Mutating a minibinder against a Sphingomonas response regulator

The target was a response regulator from an unclassified Sphingomonas, possibly just one domain of it.

Target sequence: MPDRLAIFVVDDDPVFAESPCAMLHGMGHGATMFENANAARDGLSARQPDIVLLDCGLEGLSELTLRNRLQSRHPPIPVIIVSAPRWDAHHQIMRAYGAADVLEKPVTATELAGAITRALTAESS

Starting binder: SDDEEKELFDEIKKQLVEIIRQKLSKEEALKYLKQLKEDVEKNKGDDSLEEKKKFLNEVEEEIKQ

Predicted complex (target, then binder):
């Protein structure tokens, strides 16, 4: 597992996204924030992240398409869903849809570190 | 391309319908989809509003079958 990861953070609220970026930087990782899925897709033209943190639900069609493209890559790029508190049904659907993990905002550093470890371990198995 | 994105879109819809049927009762699924549509309608400045509504309506229609 690399010591430094390149991580995309996709969220349309830049204030809210700054906390995960700061946490990732504190862990020694590179974090790039994108305000929407289209911007993140354009960023993929320049380089491939190791993980994508994505604010996504069924209504986020561009985000769902981005997630599908990331999982179709070889090797697949794991996606961690980070969303506002929602119904348990929402989290069940997103996990079943293939998210590497699902976290609720606000995210703690411990939760984020654990989700990253699990996402990278699941890709290896 | 737009054609590739549409095909991915249709596949995503099929996958989500299957998952929703697997995880939720029909009544729970319709309630969940109604709540999502209400959330979409609150963001009236969203340029993709109509696309999101169309997608959710298509998922809902499949669930009702």
């Amino acid at each position: 597992m690399p010591d430094r990861l390149a991580i995309f953070v996709v969220d349309d609220d830049p204030v809210f996204a700054e906390s995960p970026c700061a946490m990732l930087h504190g862990m020694g990782h590179g974090a790039t924030m994108f305000e929407n899925a289209n911007a993140a897709r354009d960023g993929l033209s320049a380089r491939q992240p190791d993980i994508v943190l994505l604010d996504c639900g069924l209504e986020g069609l561009s985000e769902l398409t981005l997630r599908n493209r990331l999982q179709s890559r070889h090797p697949p790029i794991p996606v961690i869903i980070v969303s506002a508190p929602r119904w348990d049904a929402h989290h069940q659907i997103m996990r079943a849809y293939g998210a590497a993990d699902v976290l609720e905002k606000p995210v703690t550093a411990t939760e984020l570190a654990g989700a990253i470890t699990r996402a990278l371990t699941a890709e290896s198995s | 391309s737009d054609d590739e994105e549409k095909e991915l879109f249709d596949e995503i819809k099929k996958q989500l319908v299957e998952i929703i049927r697997q995880k939720l009762s029909k009544e729970e699924a319709l309630k969940y989809l109604k709540q999502l549509k209400e959330d979409v309608e609150k963001n009236k400045g969203d340029d993709s509003l109509e696309e999101k509504k169309k997608f959710l309506n298509e998922v809902e229609e499949e669930i009702k079958q």

All structures and changes in binding described here were predicted by computation, not measured.

1. Scoring of F9T/E51N/L56V placed it level with the starting design, which remained the incumbent. On the binder's first helix, T9 still rested against target L61. On the third, N51 lost its hold on L61, and the shorter V56 kept target E59 but let go of L58. These losses apparently cost little.

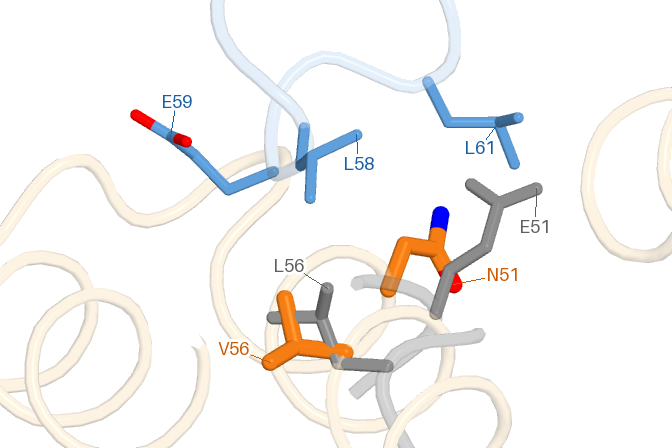
Binder mutations L56V and E51N near target L58, E59 and L61, with old side chains gray, new ones orange and target residues blue. Throughout, dashed lines are the polar contacts of just the one model drawn; only those that persist from model to model count as bonds in the text.

2. Carrying E5R/L8F/L24N, the binder was predicted to bind far worse than the incumbent. Binder E5 had made no steady contact, L8 had lain against target N68, and loop residue L24 had covered target A89. The variant found no reliable placement, so the damage could not be traced to any one mutation.

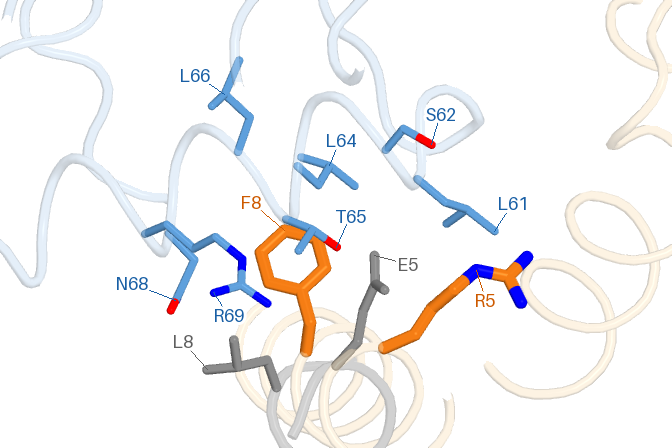
L8F and E5R laid onto the earlier pose, near target T65, N68 and R69.

3. With I19L/K23S/Y32T installed, the model gave a far inferior binder. Binder I19 and K23 had shared target I93, while Y32, on the second helix, had packed against target L58, W87 and H90 and hydrogen-bonded to H90. Threonine has little of tyrosine's reach or surface, a plausible cause, though there were other mutations and no trustworthy pose to inspect.

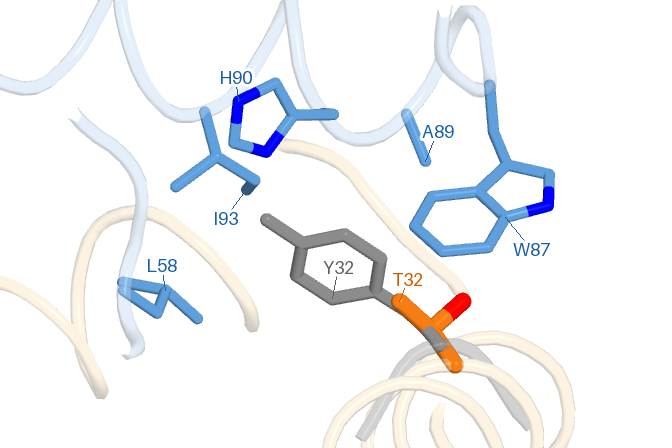
Y32T laid onto the earlier pose, near target L58, W87 and H90.

4. F9I/L24Q was classed as neutral for predicted affinity, and the incumbent stayed. Binder I9 left target L61 and only grazed T65. Q24 kept the contact with target A89 and added a hydrogen bond to Q92, while binder K23 slipped off target I93. The gains and losses may have cancelled.

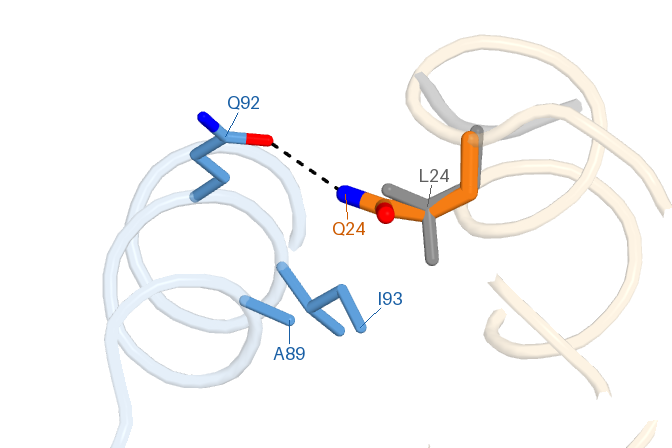
L24Q beside target A89, Q92 and I93.

5. Predicted binding after L8F/Q35P was worse than the incumbent's, with no dependable pose. Binder Q35 had both packed against target W87 and hydrogen-bonded to it. Proline cannot make that side-chain bond and tends to disrupt helices. But L8F, beside target N68, had also appeared in variant 2, so either mutation could have been responsible.

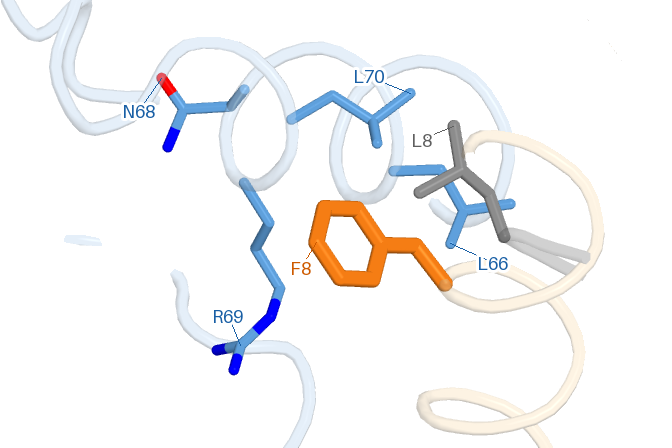
L8F near target L66, N68, R69 and L70.

6. Scoring put F9Q/I12K/F55L far below the incumbent, and the complex could not be modelled with confidence. Binder F9 and F55 had both met target L61, and I12 had sat on L64 and T65. Placing polar glutamine and charged lysine against this largely nonpolar patch probably hurt, although neither was tested alone.

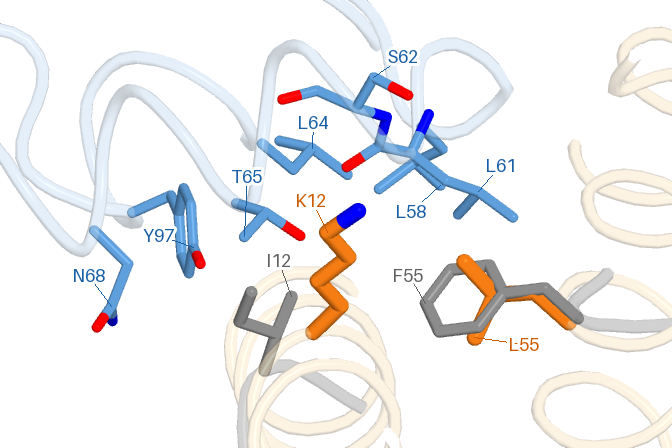
I12K and F55L laid onto the earlier pose, near target L61, L64 and T65.

7. Carrying D39E, the binder was expected to bind better, and it became the incumbent. On the second helix, D39 had formed a salt bridge with target R86. Glutamate, one methylene longer, packed against target W87 instead. That contact may have been worth more, but binder L16, Y32 and L36 also lost touch with target L58, so the contacts did not fully explain the gain.

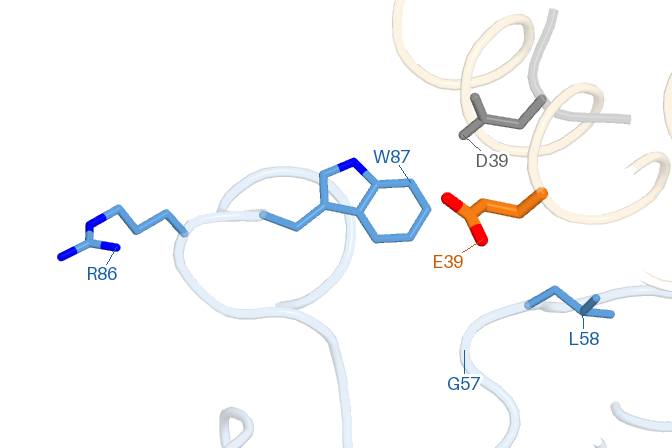
D39E near target L58, R86 and W87.

8. With Q15R/N43H installed, the prediction was for a superior binder, and both mutations were carried forward. Binder Q15 had only brushed target Y97, whereas the longer arginine lay against it and hydrogen-bonded to its backbone. In a binder loop, H43 made fuller contact with target D12 than asparagine had, and binder I12 picked up target L61. Either mutation could have supplied the benefit.

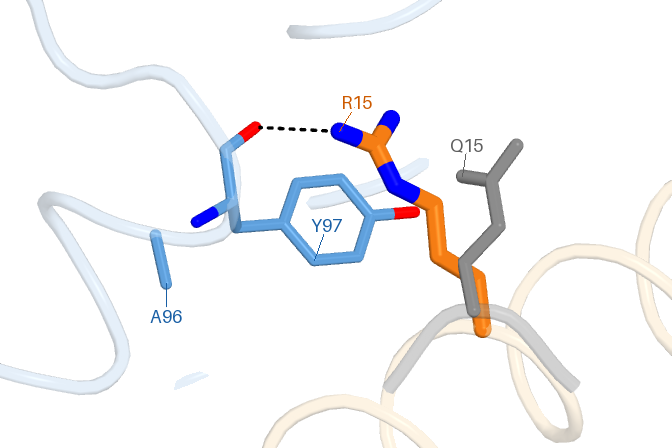
Q15R beside target A96 and Y97.

9. L16K was classed as strongly reducing predicted affinity. Binder L16, on the first helix, had packed against target Y97, and with lysine there the model produced no convincing complex. The likely reason was that a charge had been forced into a nonpolar part of the interface, where shedding its water would be costly.

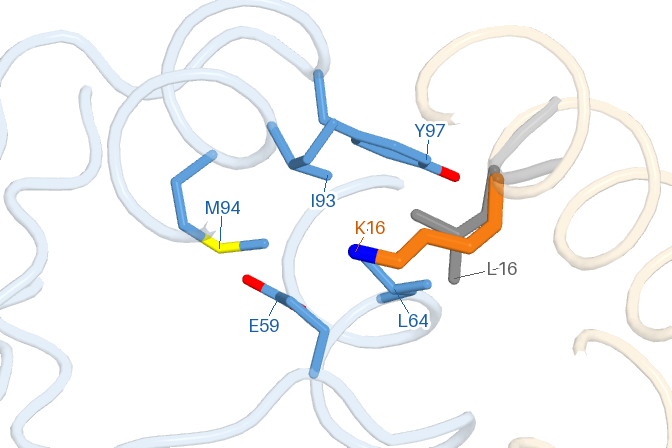
L16K laid onto the earlier pose, near target L64, I93 and Y97.

10. Computed binding after D46R/S48D/K52S was better than the incumbent's, and all three mutations were kept. Binder D46, in the loop before the third helix, had sat close to the like-charged target D12. R46 instead formed a salt bridge with target E63, the former partner of binder K52. S52 gave up that bridge and target L58 but hydrogen-bonded to the backbone of L61.

Position 48, previously without a steady contact, now bonded to both the side chain and backbone of target S62, despite bringing its charge near E63. Binder D47 also gained a hydrogen bond to target N38, and K23 reached target Q92, while I12 lost target L61. The loop seemed to have found a better polar fit as a whole.

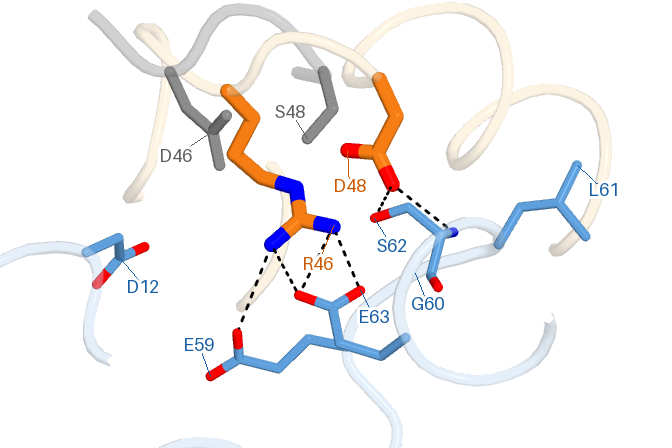
D46R and S48D near target D12, S62 and E63.

11. Scoring of L24M/H43Q/D48T placed it below the incumbent. Binder M24 held target I93 but lost A89, and Q43 traded a hydrogen bond to target D12 for contact with L58. T48 removed the charge beside target E63 but also dropped the bonds to S62, and binder D47 lost target N38. The loop's hydrogen bonds may have mattered more than the repulsion, though the mutations were not separated.

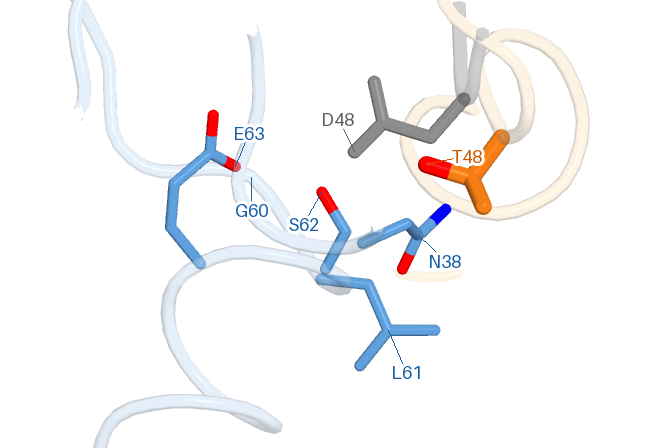
D48T near target N38, S62 and E63.

12. Carrying L16E/Y32H/Q35L, the binder was modelled as binding far worse. Binder E16 left target Y97 and scarcely reached L64 and I93. The smaller H32 still met target A89 and H90 but lost W87, I93 and the hydrogen bond to H90. L35 could not hydrogen-bond to target W87 and hardly touched it. All three changes thinned the interface, and position 16 had now featured in large drops with either charge.

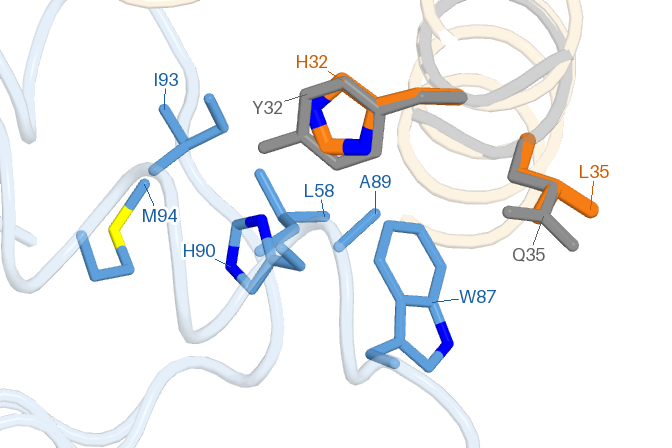
Y32H and Q35L near target W87, A89, H90 and I93.

13. With K23V/F55L/L56Y installed, the binder was predicted to be superior and took over as incumbent. Binder V23 kept packing on target Q92 and I93, though it lost A96 and a hydrogen bond to Q92. L55 retained target L61 but not L64. Where L56 had only skimmed target E59, tyrosine bonded to its backbone and packed against L58, a good use of a ring tipped with a hydroxyl.

Elsewhere, binder I12 and E51 gained target L61, and R15 bonded to target N68. No single mutation could claim the credit, but the presence of F55L suggested that it had not been the main trouble in variant 6.

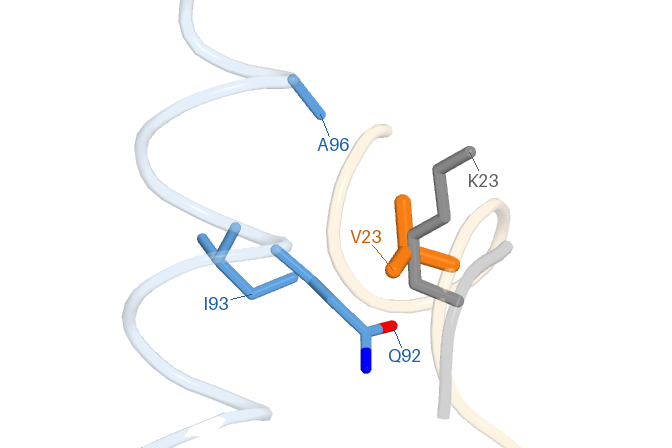
K23V beside target Q92, I93 and A96.

14. L24N was classed as affinity-reducing in the prediction. Binder L24 had covered target A89 and I93, which asparagine only grazed. Further off, binder I12 and L55 lost target L61, and E39 lost L58. Since glutamine had been tolerated in variant 4, the trouble was probably asparagine's short reach more than polarity alone.

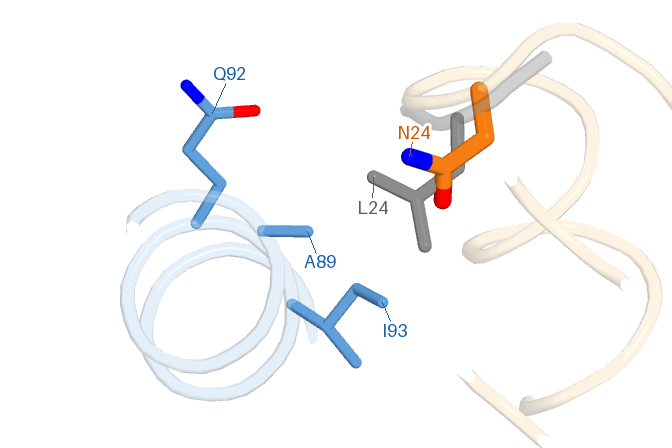
L24N beside target A89, Q92 and I93.

15. Modelled binding after I12V/I20V was on par with the incumbent's, and the pair was not adopted. Binder V12 still packed against target L61, L64 and T65, and V20 against I93. Valine is a carbon smaller but equally branched and nonpolar, which seemed sufficient at both sites.

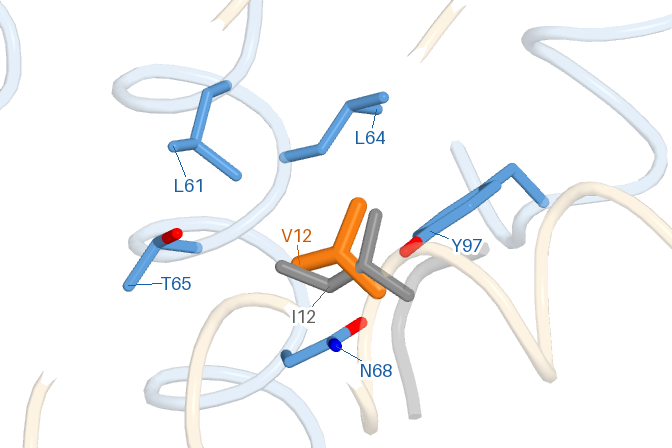
I12V near target L61, L64 and T65.

16. Scoring ranked I19W below the incumbent. Binder I19 had fitted among target I93, A96 and Y97. Tryptophan kept A96 and Y97 but lost I93, and binder R15 lost its bond to the backbone of Y97. The large ring was probably too bulky for the site and disturbed its neighbor on the helix.

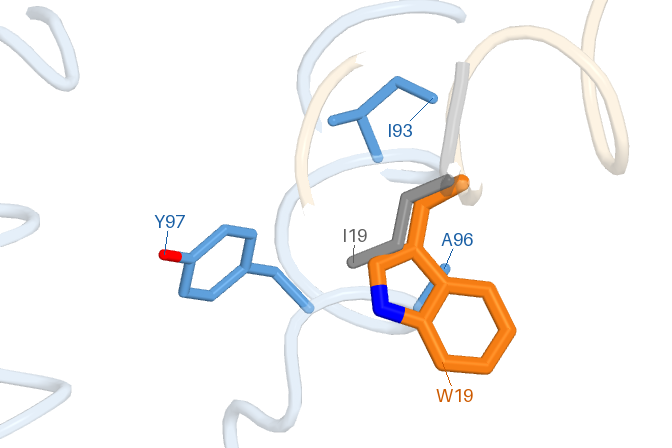
I19W against target I93, A96 and Y97.

17. Carrying L8D/I12V/I20V, the binder was expected to bind much like the incumbent, which stayed. The valines kept their contacts, as in variant 15. Binder D8 still touched target T65 and added a salt bridge to R69, while binder L24, Q35 and E39 lost packing on target A89, W87 and L58, respectively. Position 8 thus accepted a charge, with no net benefit.

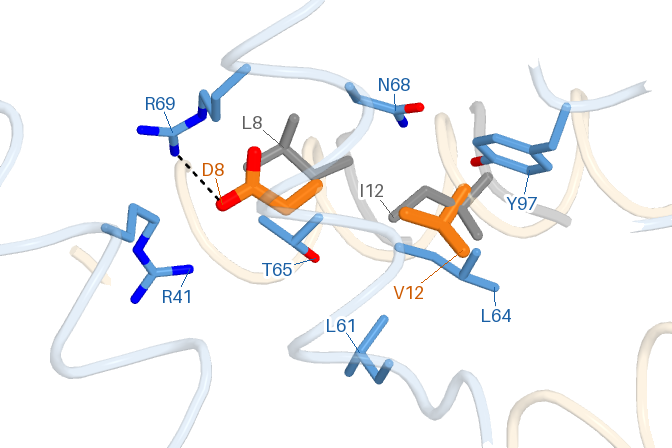
I12V and L8D near target L61, L64, T65 and R69.

The best design overall was variant 13, which carried Q15R/K23V/D39E/N43H/D46R/S48D/K52S/F55L/L56Y. It was predicted to bind far better than the starting design, with a confidently modelled interface.

Final binder: SDDEEKELFDEIKKRLVEIIRQVLSKEEALKYLKQLKEEVEKHKGRDDLEESKKLYNEVEEEIKQ

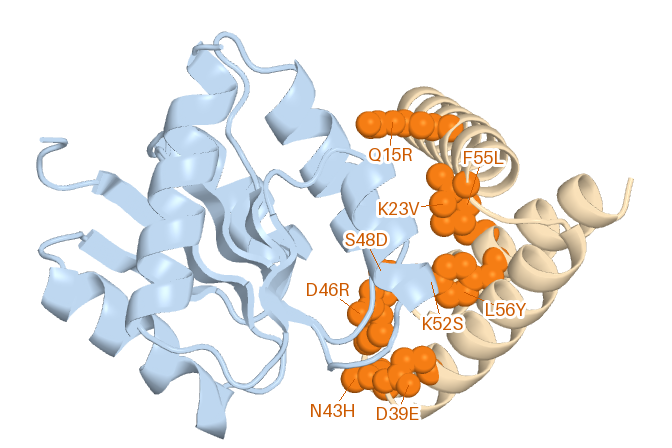
The whole final complex, with the target pale blue, the binder pale orange and side chains that differ from the start shown as orange spheres.

For this target, the predictions favored a first helix with medium-sized nonpolar side chains: isoleucine or valine at binder positions 12 and 20, leucine at 16 and isoleucine at 19, together covering target L61, L64, I93 and Y97. Just beyond it, binder L24 had the reach to cover target A89 and I93. Around target W87 and H90, they favored binder Y32 and Q35, which both packed and hydrogen-bonded, along with glutamate over aspartate at 39.

The other favored residues arrived in groups, so their individual worth was less certain. They included binder R15 against target Y97, R46 paired with E63, D48 and S52 bonded to the L61–S62 stretch, and Y56 across L58 and E59.

The predictions argued most directly against lysine at binder position 16, tryptophan at 19 and asparagine at 24. On evidence from combined mutations only, they also discouraged glutamate at 16, lysine at 12, phenylalanine at 8, a smaller residue at 32, and losing the hydrogen bonds made by 35 and 48.